User: The surface this minibinder covers is a patch of helices and adjoining loops on a HEPN domain-containing protein from Mesorhizobium.

The target sequence is MKSEPPSLSEYDGMLGGARKNLTDAQKGLDPDSQFTLLYGAAHRLALAALRREGYRSDNRTSVFQALVHTVGTDKADIQIFLKAHNERNLSEYEGHTDIDAKLLANLIECTTRLEVSVGKLEPPEDDE

The 73-residue starting binder is SSSPEEKRIFRLFLKVSQEDMDERERERAREEILRLAREGKNPILKRIAREFISVGVDEDPFFRELDRILKSQ

In silico complex, binder last:
Amino acid sequence: MKSEPPSLSEYDGMLGGARKNLTDAQKGLDPDSQFTLLYGAAHRLALAALRREGYRSDNRTSVFQALVHTVGTDKADIQIFLKAHNERNLSEYEGHTDIDAKLLANLIECTTRLEVSVGKLEPPEDDE
Amino acid sequence: SSSPEEKRIFRLFLKVSQEDMDERERERAREEILRLAREGKNPILKRIAREFISVGVDEDPFFRELDRILKSQ
């Protein structure tokens, strides 16, 4: 278990990076590029919520599942993030390039909702 | 704002959820959760457990047993 004090600077960086990815994904990119940016945004948002609680994790499944508690994210949205995680693994390790269009559309919606929800959380205080 | 008990229980579920833990630590977390559940009538545990059961793998024996205990209460 990696229990570490939260850092406002790290938290702000995660949010900023996620928001940049969300904005860039709306610039008429090809589906693979859109997916990569949206998945990266969702993952950073989930990490930020977990860091707010004072934890860090390398396990992306756990980080997305924890959203049920860290943010209160609907289970249906969490299943989309987990499905996106599985698709990202197939793309990176098996060379798949065909992103399911319905999954991509759902990911856009779920990641946008996640950004709004995380943005409403009170940021952590700075470390000493 | 999370109570210390809520934070402790959440930490146990993070360990179970395949965080960066060896299997011995994960099993100890499972055992502690089941122990707390068997003590009974813990509304914080019940709420957090329902959250993680809802997003967990259906065939996981740990979550099946936890759900069974909580439903019997």
């Amino acid at each position: 278990m990696k229990s570490e004090p939260p850092s406002l600077s790290e938290y702000d960086g995660m949010l900023g990076g996620a928001r940049k990815n969300l904005t860039d994904a709306q610039k008429g990119l090809d589906p693979d590029s859109q997916f990569t940016l949206l998945y990266g945004a969702a993952h950073r948002l989930a990490l930020a919520a977990l860091r707010r609680e004072g934890y860090r994790s390398d396990n992306r499944t756990s980080v997305f599942q924890a959203l049920v508690h860290t943010v209160g994210t609907d289970k249906a949205d969490i299943q989309i993030f987990l499905k996106a995680h599985n698709e990202r693994n197939l793309s990176e390790y098996e060379g798949h390039t065909d992103i399911d269009a319905k999954l991509l559309a759902n990911l856009i919606e779920c990641t946008t909702r996640l950004e709004v929800s995380v943005g409403k959380l009170e940021p952590p205080e700075d470390d000493e | 704002s999370s109570s210390p008990e809520e934070k402790r229980i959440f930490r146990l579920f993070l360990k179970v959820s395949q965080e960066d833990m060896d299997e011995r630590e994960r099993e100890r977390a499972r055992e502690e959760i089941l122990r707390l559940a068997r003590e009974g009538k813990n509304p914080i545990l019940k709420r957090i457990a329902r959250e993680f059961i809802s997003v967990g793998v259906d065939e996981d024996p740990f979550f099946r047993e936890l759900d069974r205990i909580l439903k019997s209460q």

How do they fit together?

Advisor: The binder's first helix lays F10 and L14 against target L50 and Y55, while its third helix covers target Q65, A66, V68 and H69. All structures and outcomes here are computed predictions, untested by experiment. Each step is judged against the incumbent, the best design so far.

User: What does the swap S54T do to affinity for the target?

Advisor: It reduces predicted affinity, so the start remains the incumbent. Binder S54, in helix 3, only grazes target V68 and K75, and with threonine the binder cannot be placed reliably. Threonine's branched side chain may suit the helix less well, but such faint contacts do not settle the cause.

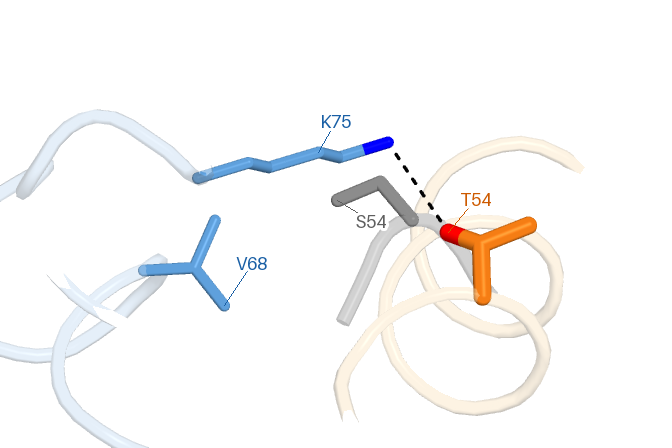
S54T is shown by target V68 and K75, with the old side chain gray, the new one orange and the target's residues blue. Throughout, dashed lines are the polar contacts of just the one model drawn; the discussion ignores those that don't recur across predictions.

User: Is S2R a help, a hindrance, or neither?

Advisor: A help to predicted binding, and it joins the incumbent. Serine in the binder's opening loop has no lasting contact with the target. Arginine reaches target E53 to form a salt bridge, and also rests against target H69, with hydrogen bonding that includes its backbone. Length and positive charge probably both contribute.

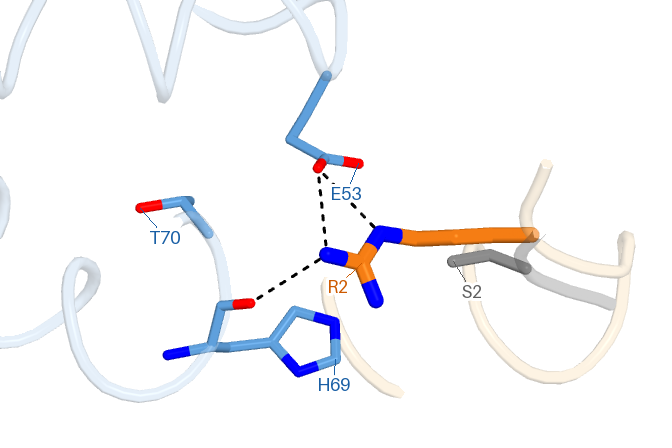
S2R is shown with target E53, H69 and T70.

User: With G56D, is the binder stronger or weaker?

Advisor: Much weaker, by prediction, so glycine stays. Binder G56, in helix 3, skims target Q65, whereas the aspartate variant has no dependable bound arrangement. A charged group may be hard to accommodate so near the target surface.

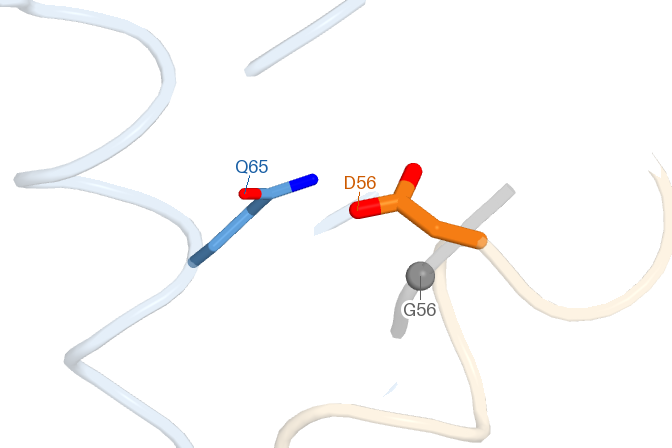
G56D, laid onto the earlier design's pose, is shown by target Q65.

User: Could R2K give the binder a tighter hold?

Advisor: No, the modelled hold is looser, and R2 stays. Lysine still lies against target E53 and H69, but the salt bridge and hydrogen bonds disappear. This suggests that positive charge alone cannot replace arginine's broad, hydrogen-bonding tip.

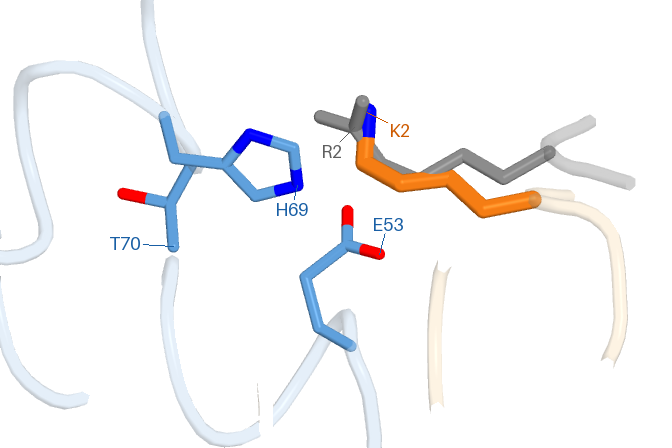
R2K is shown with target E53, H69 and T70.

User: Characterise the effect of R11E on binding.

Advisor: Very favourable: predicted binding improves greatly, making this the incumbent. Binder R11, in helix 1, simply leans on target Y55. Glutamate keeps that contact, adds a hydrogen bond to the tyrosine and touches target M1, which binder K15 now meets too. A carboxylate is a good acceptor for a tyrosine hydroxyl, which plausibly underlies the gain.

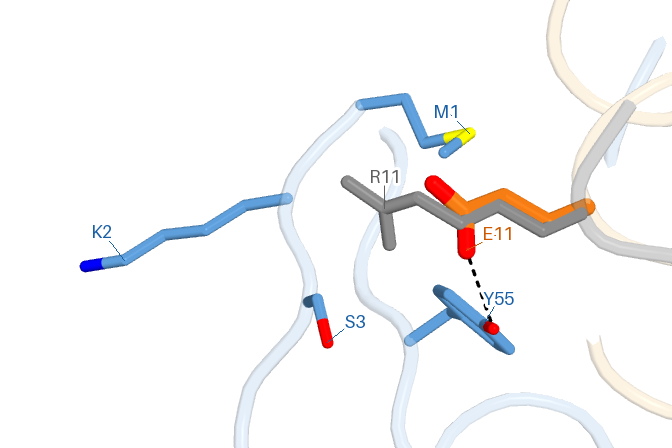
R11E is shown with target M1, K2, S3 and Y55.

User: What does E19L do to affinity?

Advisor: It sharply reduces computed affinity and is dropped. Binder E19, in the loop after helix 1, brushes target N59 and T61, while leucine brushes only N59. Neighbouring binder Q18 loses a hydrogen bond to target S62. The loop may shift, but these small changes do not explain so large a loss.

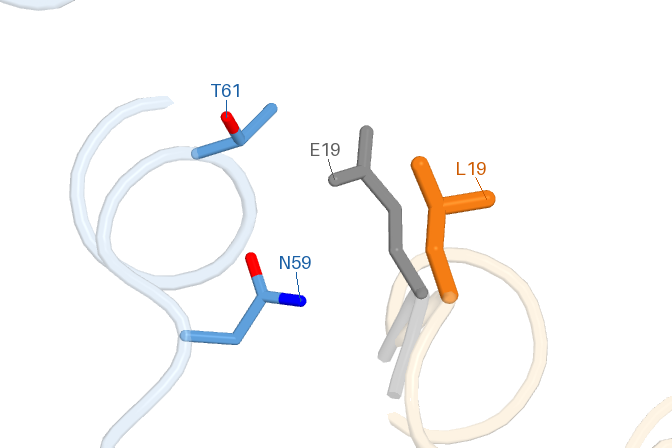
E19L is shown by target N59 and T61.

User: What is your verdict on R2N, E6R, E11G and K15G together?

Advisor: A major hindrance to predicted binding, so the incumbent stands. In the incumbent, binder R2 and E6 engage target H69, while E11 and K15 meet target M1. The variant has no trustworthy placement. It removes side chains that bond to target E53 and Y55, and the glycines may loosen helix 1, but no single swap can be blamed.

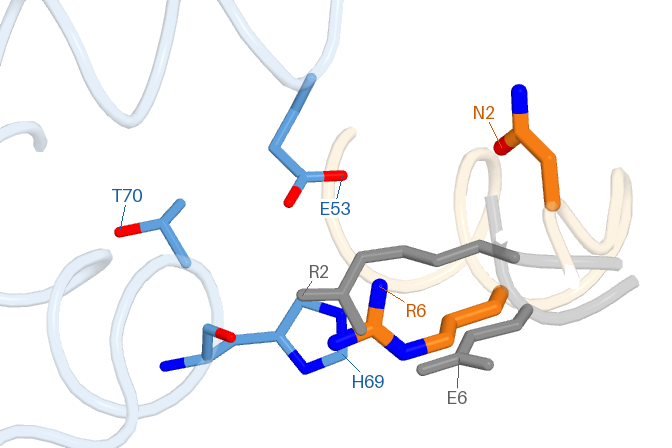
R2N and E6R, laid onto the earlier design's pose, are shown with target E53, H69 and T70.

User: Would E11D, K15N, D20P and E51V make a stronger or weaker binder?

Advisor: A far weaker one is expected, and none is kept. Binder E51, in helix 3, lies against target V68 and hydrogen-bonds to H69, a bond valine's side chain cannot make. The swaps at 11 and 15 shorten side chains that reach target M1, and proline restricts the binder loop near target N59. With no reliable pose for the variant, any of these could matter.

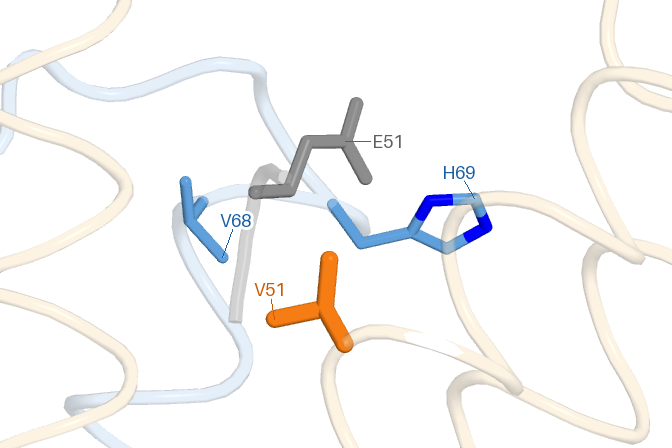
E51V, laid onto the earlier design's pose, is shown with target V68 and H69.

User: Could Q18D tighten the hold?

Advisor: Yes, the predicted hold is tighter, and D18 is carried forward. In the binder loop, glutamine touches target M1 and hydrogen-bonds to S57 and S62. Aspartate keeps the S57 bond, gives up S62, bonds to the M1 backbone and rests on N59. Binder D20 and M21 also settle against target N59 and M1, respectively. A short acceptor seems to fit this polar spot.

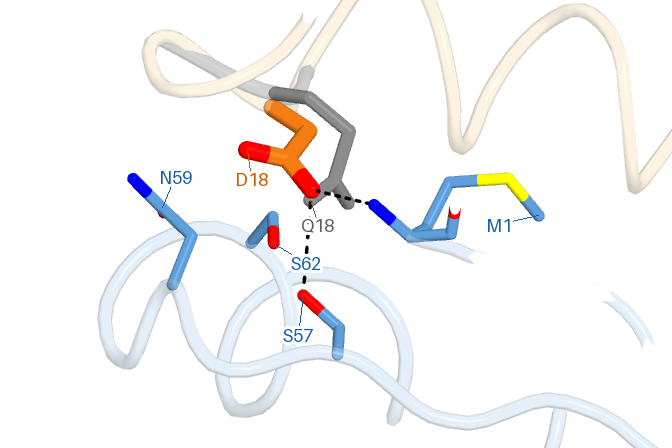
Q18D is shown with target M1, S57, N59 and S62.

User: How would you characterise D18L?

Advisor: Very unfavourable: modelled binding suffers badly, so aspartate stays. Leucine's side chain cannot hydrogen-bond to target M1 or S57, and no convincing complex emerges. That supports the idea that this position needs a polar group.

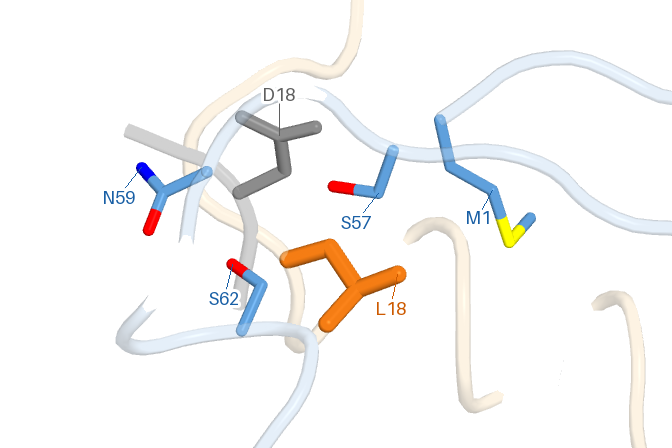
D18L is shown with target M1, S57, N59 and S62.

User: What does R47M do to affinity?

Advisor: It leaves predicted affinity about where it is, and the incumbent stays. Either side chain at this helix 3 position only skirts target H69, so the site appears peripheral. Binder V55 loses its backbone hydrogen bond to target Q65 at no evident cost.

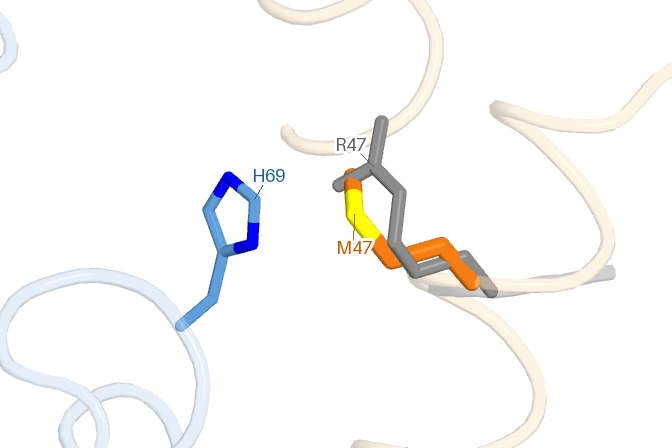
R47M is shown by target H69.

User: Does F52I help, hinder, or neither?

Advisor: It hinders predicted binding severely and is set aside. Binder F52, in helix 3, sits on target A66, whereas isoleucine merely grazes target V68. Farther off, binder E11 and D18 lose their hydrogen bonds to target Y55 and S57, although new backbone bonds appear elsewhere. The ring may help seat the whole binder.

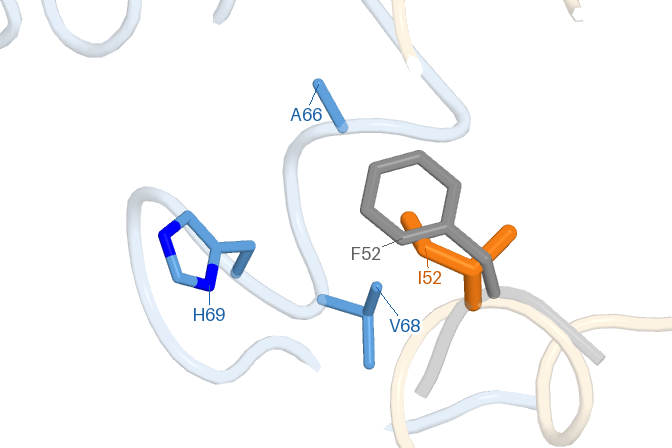
F52I is shown with target A66, V68 and H69.

User: Is the binder stronger or weaker with E51Q?

Advisor: Neither; its computed strength is comparable, and E51 stays. Glutamine preserves the contact with target V68 and the hydrogen bond to H69, and adds a bond to the V68 backbone. Reach and hydrogen bonding therefore seem to matter more here than charge.

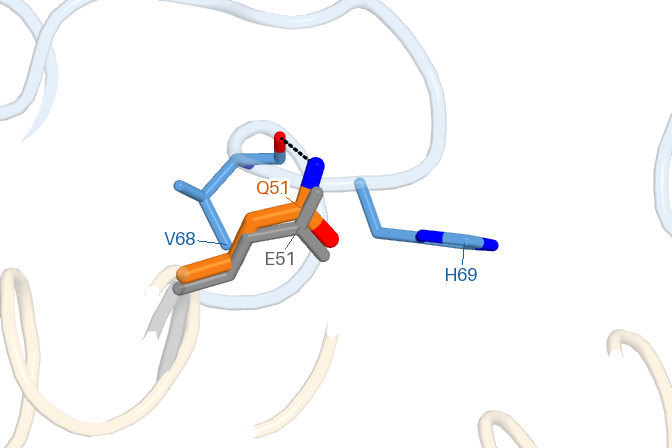
E51Q is shown with target V68 and H69.

User: Could K7R, S17I, R28E and G56L together give a tighter hold?

Advisor: Yes, a tighter hold is predicted, and all four enter the incumbent. In helix 1, binder I17 rests against target S62, which serine only brushes, and R7 skims target E53 and G54 as well as Y55. Binder position 28, in helix 2, has no stable target contact before or after. Binder L56 grazes target Q65 as glycine does, so bulk alone is unlikely to explain the G56D result. The credit cannot be assigned to any one swap.

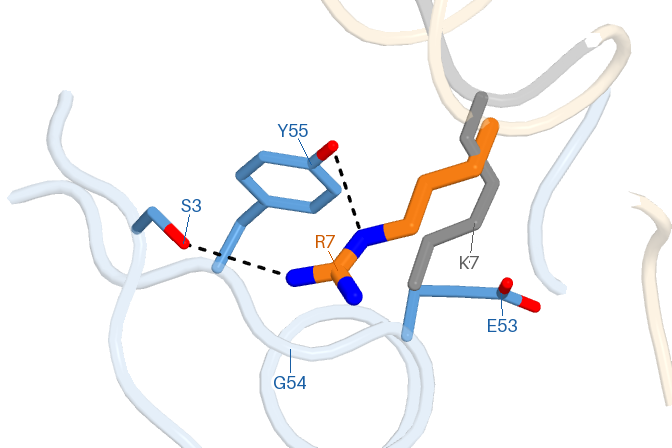
K7R is shown with target S3, E53, G54 and Y55.

User: Characterise the combination of F10M, D18N, I48N and E51D.

Advisor: Strongly unfavourable for predicted binding, so the incumbent holds. Binder F10 spans target L50, E53, Y55, A66, H69 and T70, but methionine retains only E53 and H69. Binder N18 lacks aspartate's hydrogen bonds. In helix 3, N48 and D51 both hydrogen-bond to target H69, yet binder R2 and E6 no longer lie against it. Lost packing and loop bonds are likely causes, though the step does not separate them.

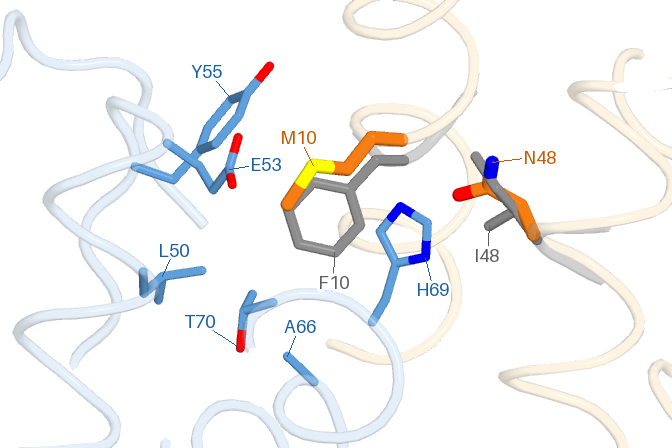
F10M and I48N are shown with target L50, E53, Y55, A66, H69 and T70.

User: What does R2Y do to affinity?

Advisor: It leaves expected affinity roughly unchanged, so R2 remains. Tyrosine covers target E53 and H69 without arginine's polar bonds. Meanwhile binder R7 forms a salt bridge with target E53, and binder E6 hydrogen-bonds to target H69. These may compensate, and R7 is absent from the earlier R2K variant.

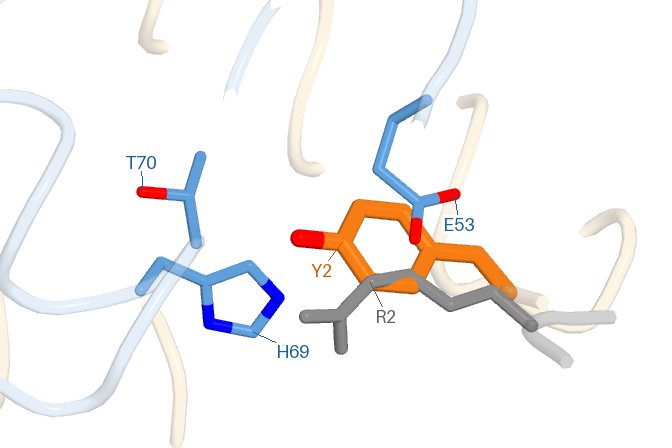
R2Y is shown with target E53, H69 and T70.

User: What is your verdict on F10H?

Advisor: A large hindrance to modelled binding, so phenylalanine stays. Of the broad patch under binder F10, histidine keeps only target H69, and binder E11 and K15 lose touch with target M1. A smaller, more polar ring probably fills this largely nonpolar site poorly.

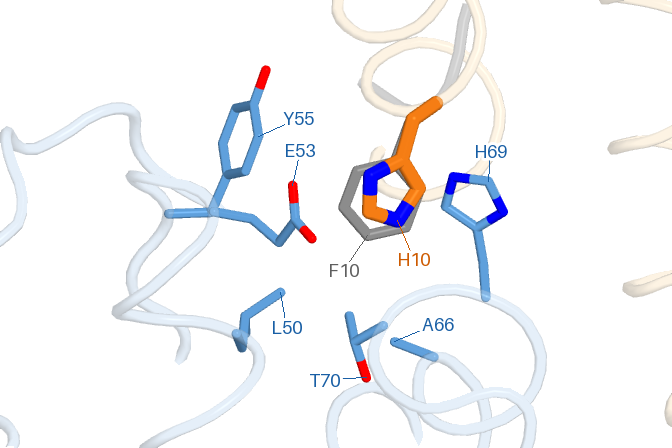
F10H is shown with target L50, E53, Y55, A66, H69 and T70.

User: Which design is best overall?

Advisor: The incumbent carrying S2R, K7R, R11E, S17I, Q18D, R28E and G56L. It is predicted to bind far better than the start, and its interface is modelled with confidence.

Its sequence is SRSPEERRIFELFLKVIDEDMDEREREEAREEILRLAREGKNPILKRIAREFISVLVDEDPFFRELDRILKSQ

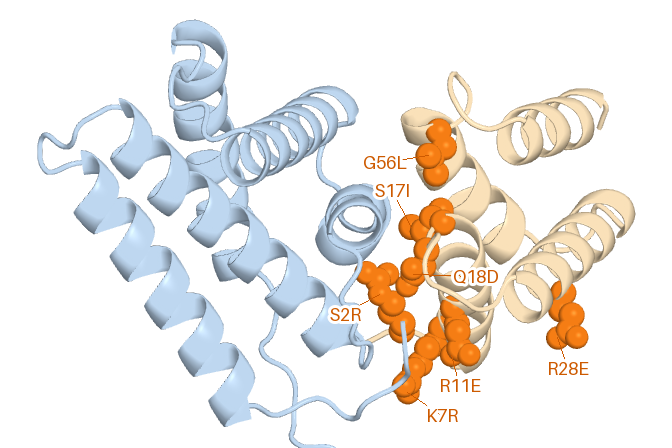
The final complex is shown with the target pale blue, the binder pale orange and the side chains that differ from the start as orange spheres.

User: What does this target want from a binder?

Advisor: The predictions favour a nonpolar centre, with binder F10 between target L50, Y55, A66 and H69, and binder F52 over target A66. Binder L14, I48 and V55 pack alongside, though none is varied alone.

Around that centre they favour well-placed polar groups: glutamate at binder position 11 for target Y55, aspartate at 18 for target M1 and S57, and glutamate or glutamine at 51 for target H69. Arginine at binder position 2 suits target E53 and H69, with tyrosine comparable in the final design.

On the binder, they argue against histidine at 10, isoleucine at 52, leucine at loop positions 18 or 19, serine or lysine at 2, threonine at 54 and aspartate at 56.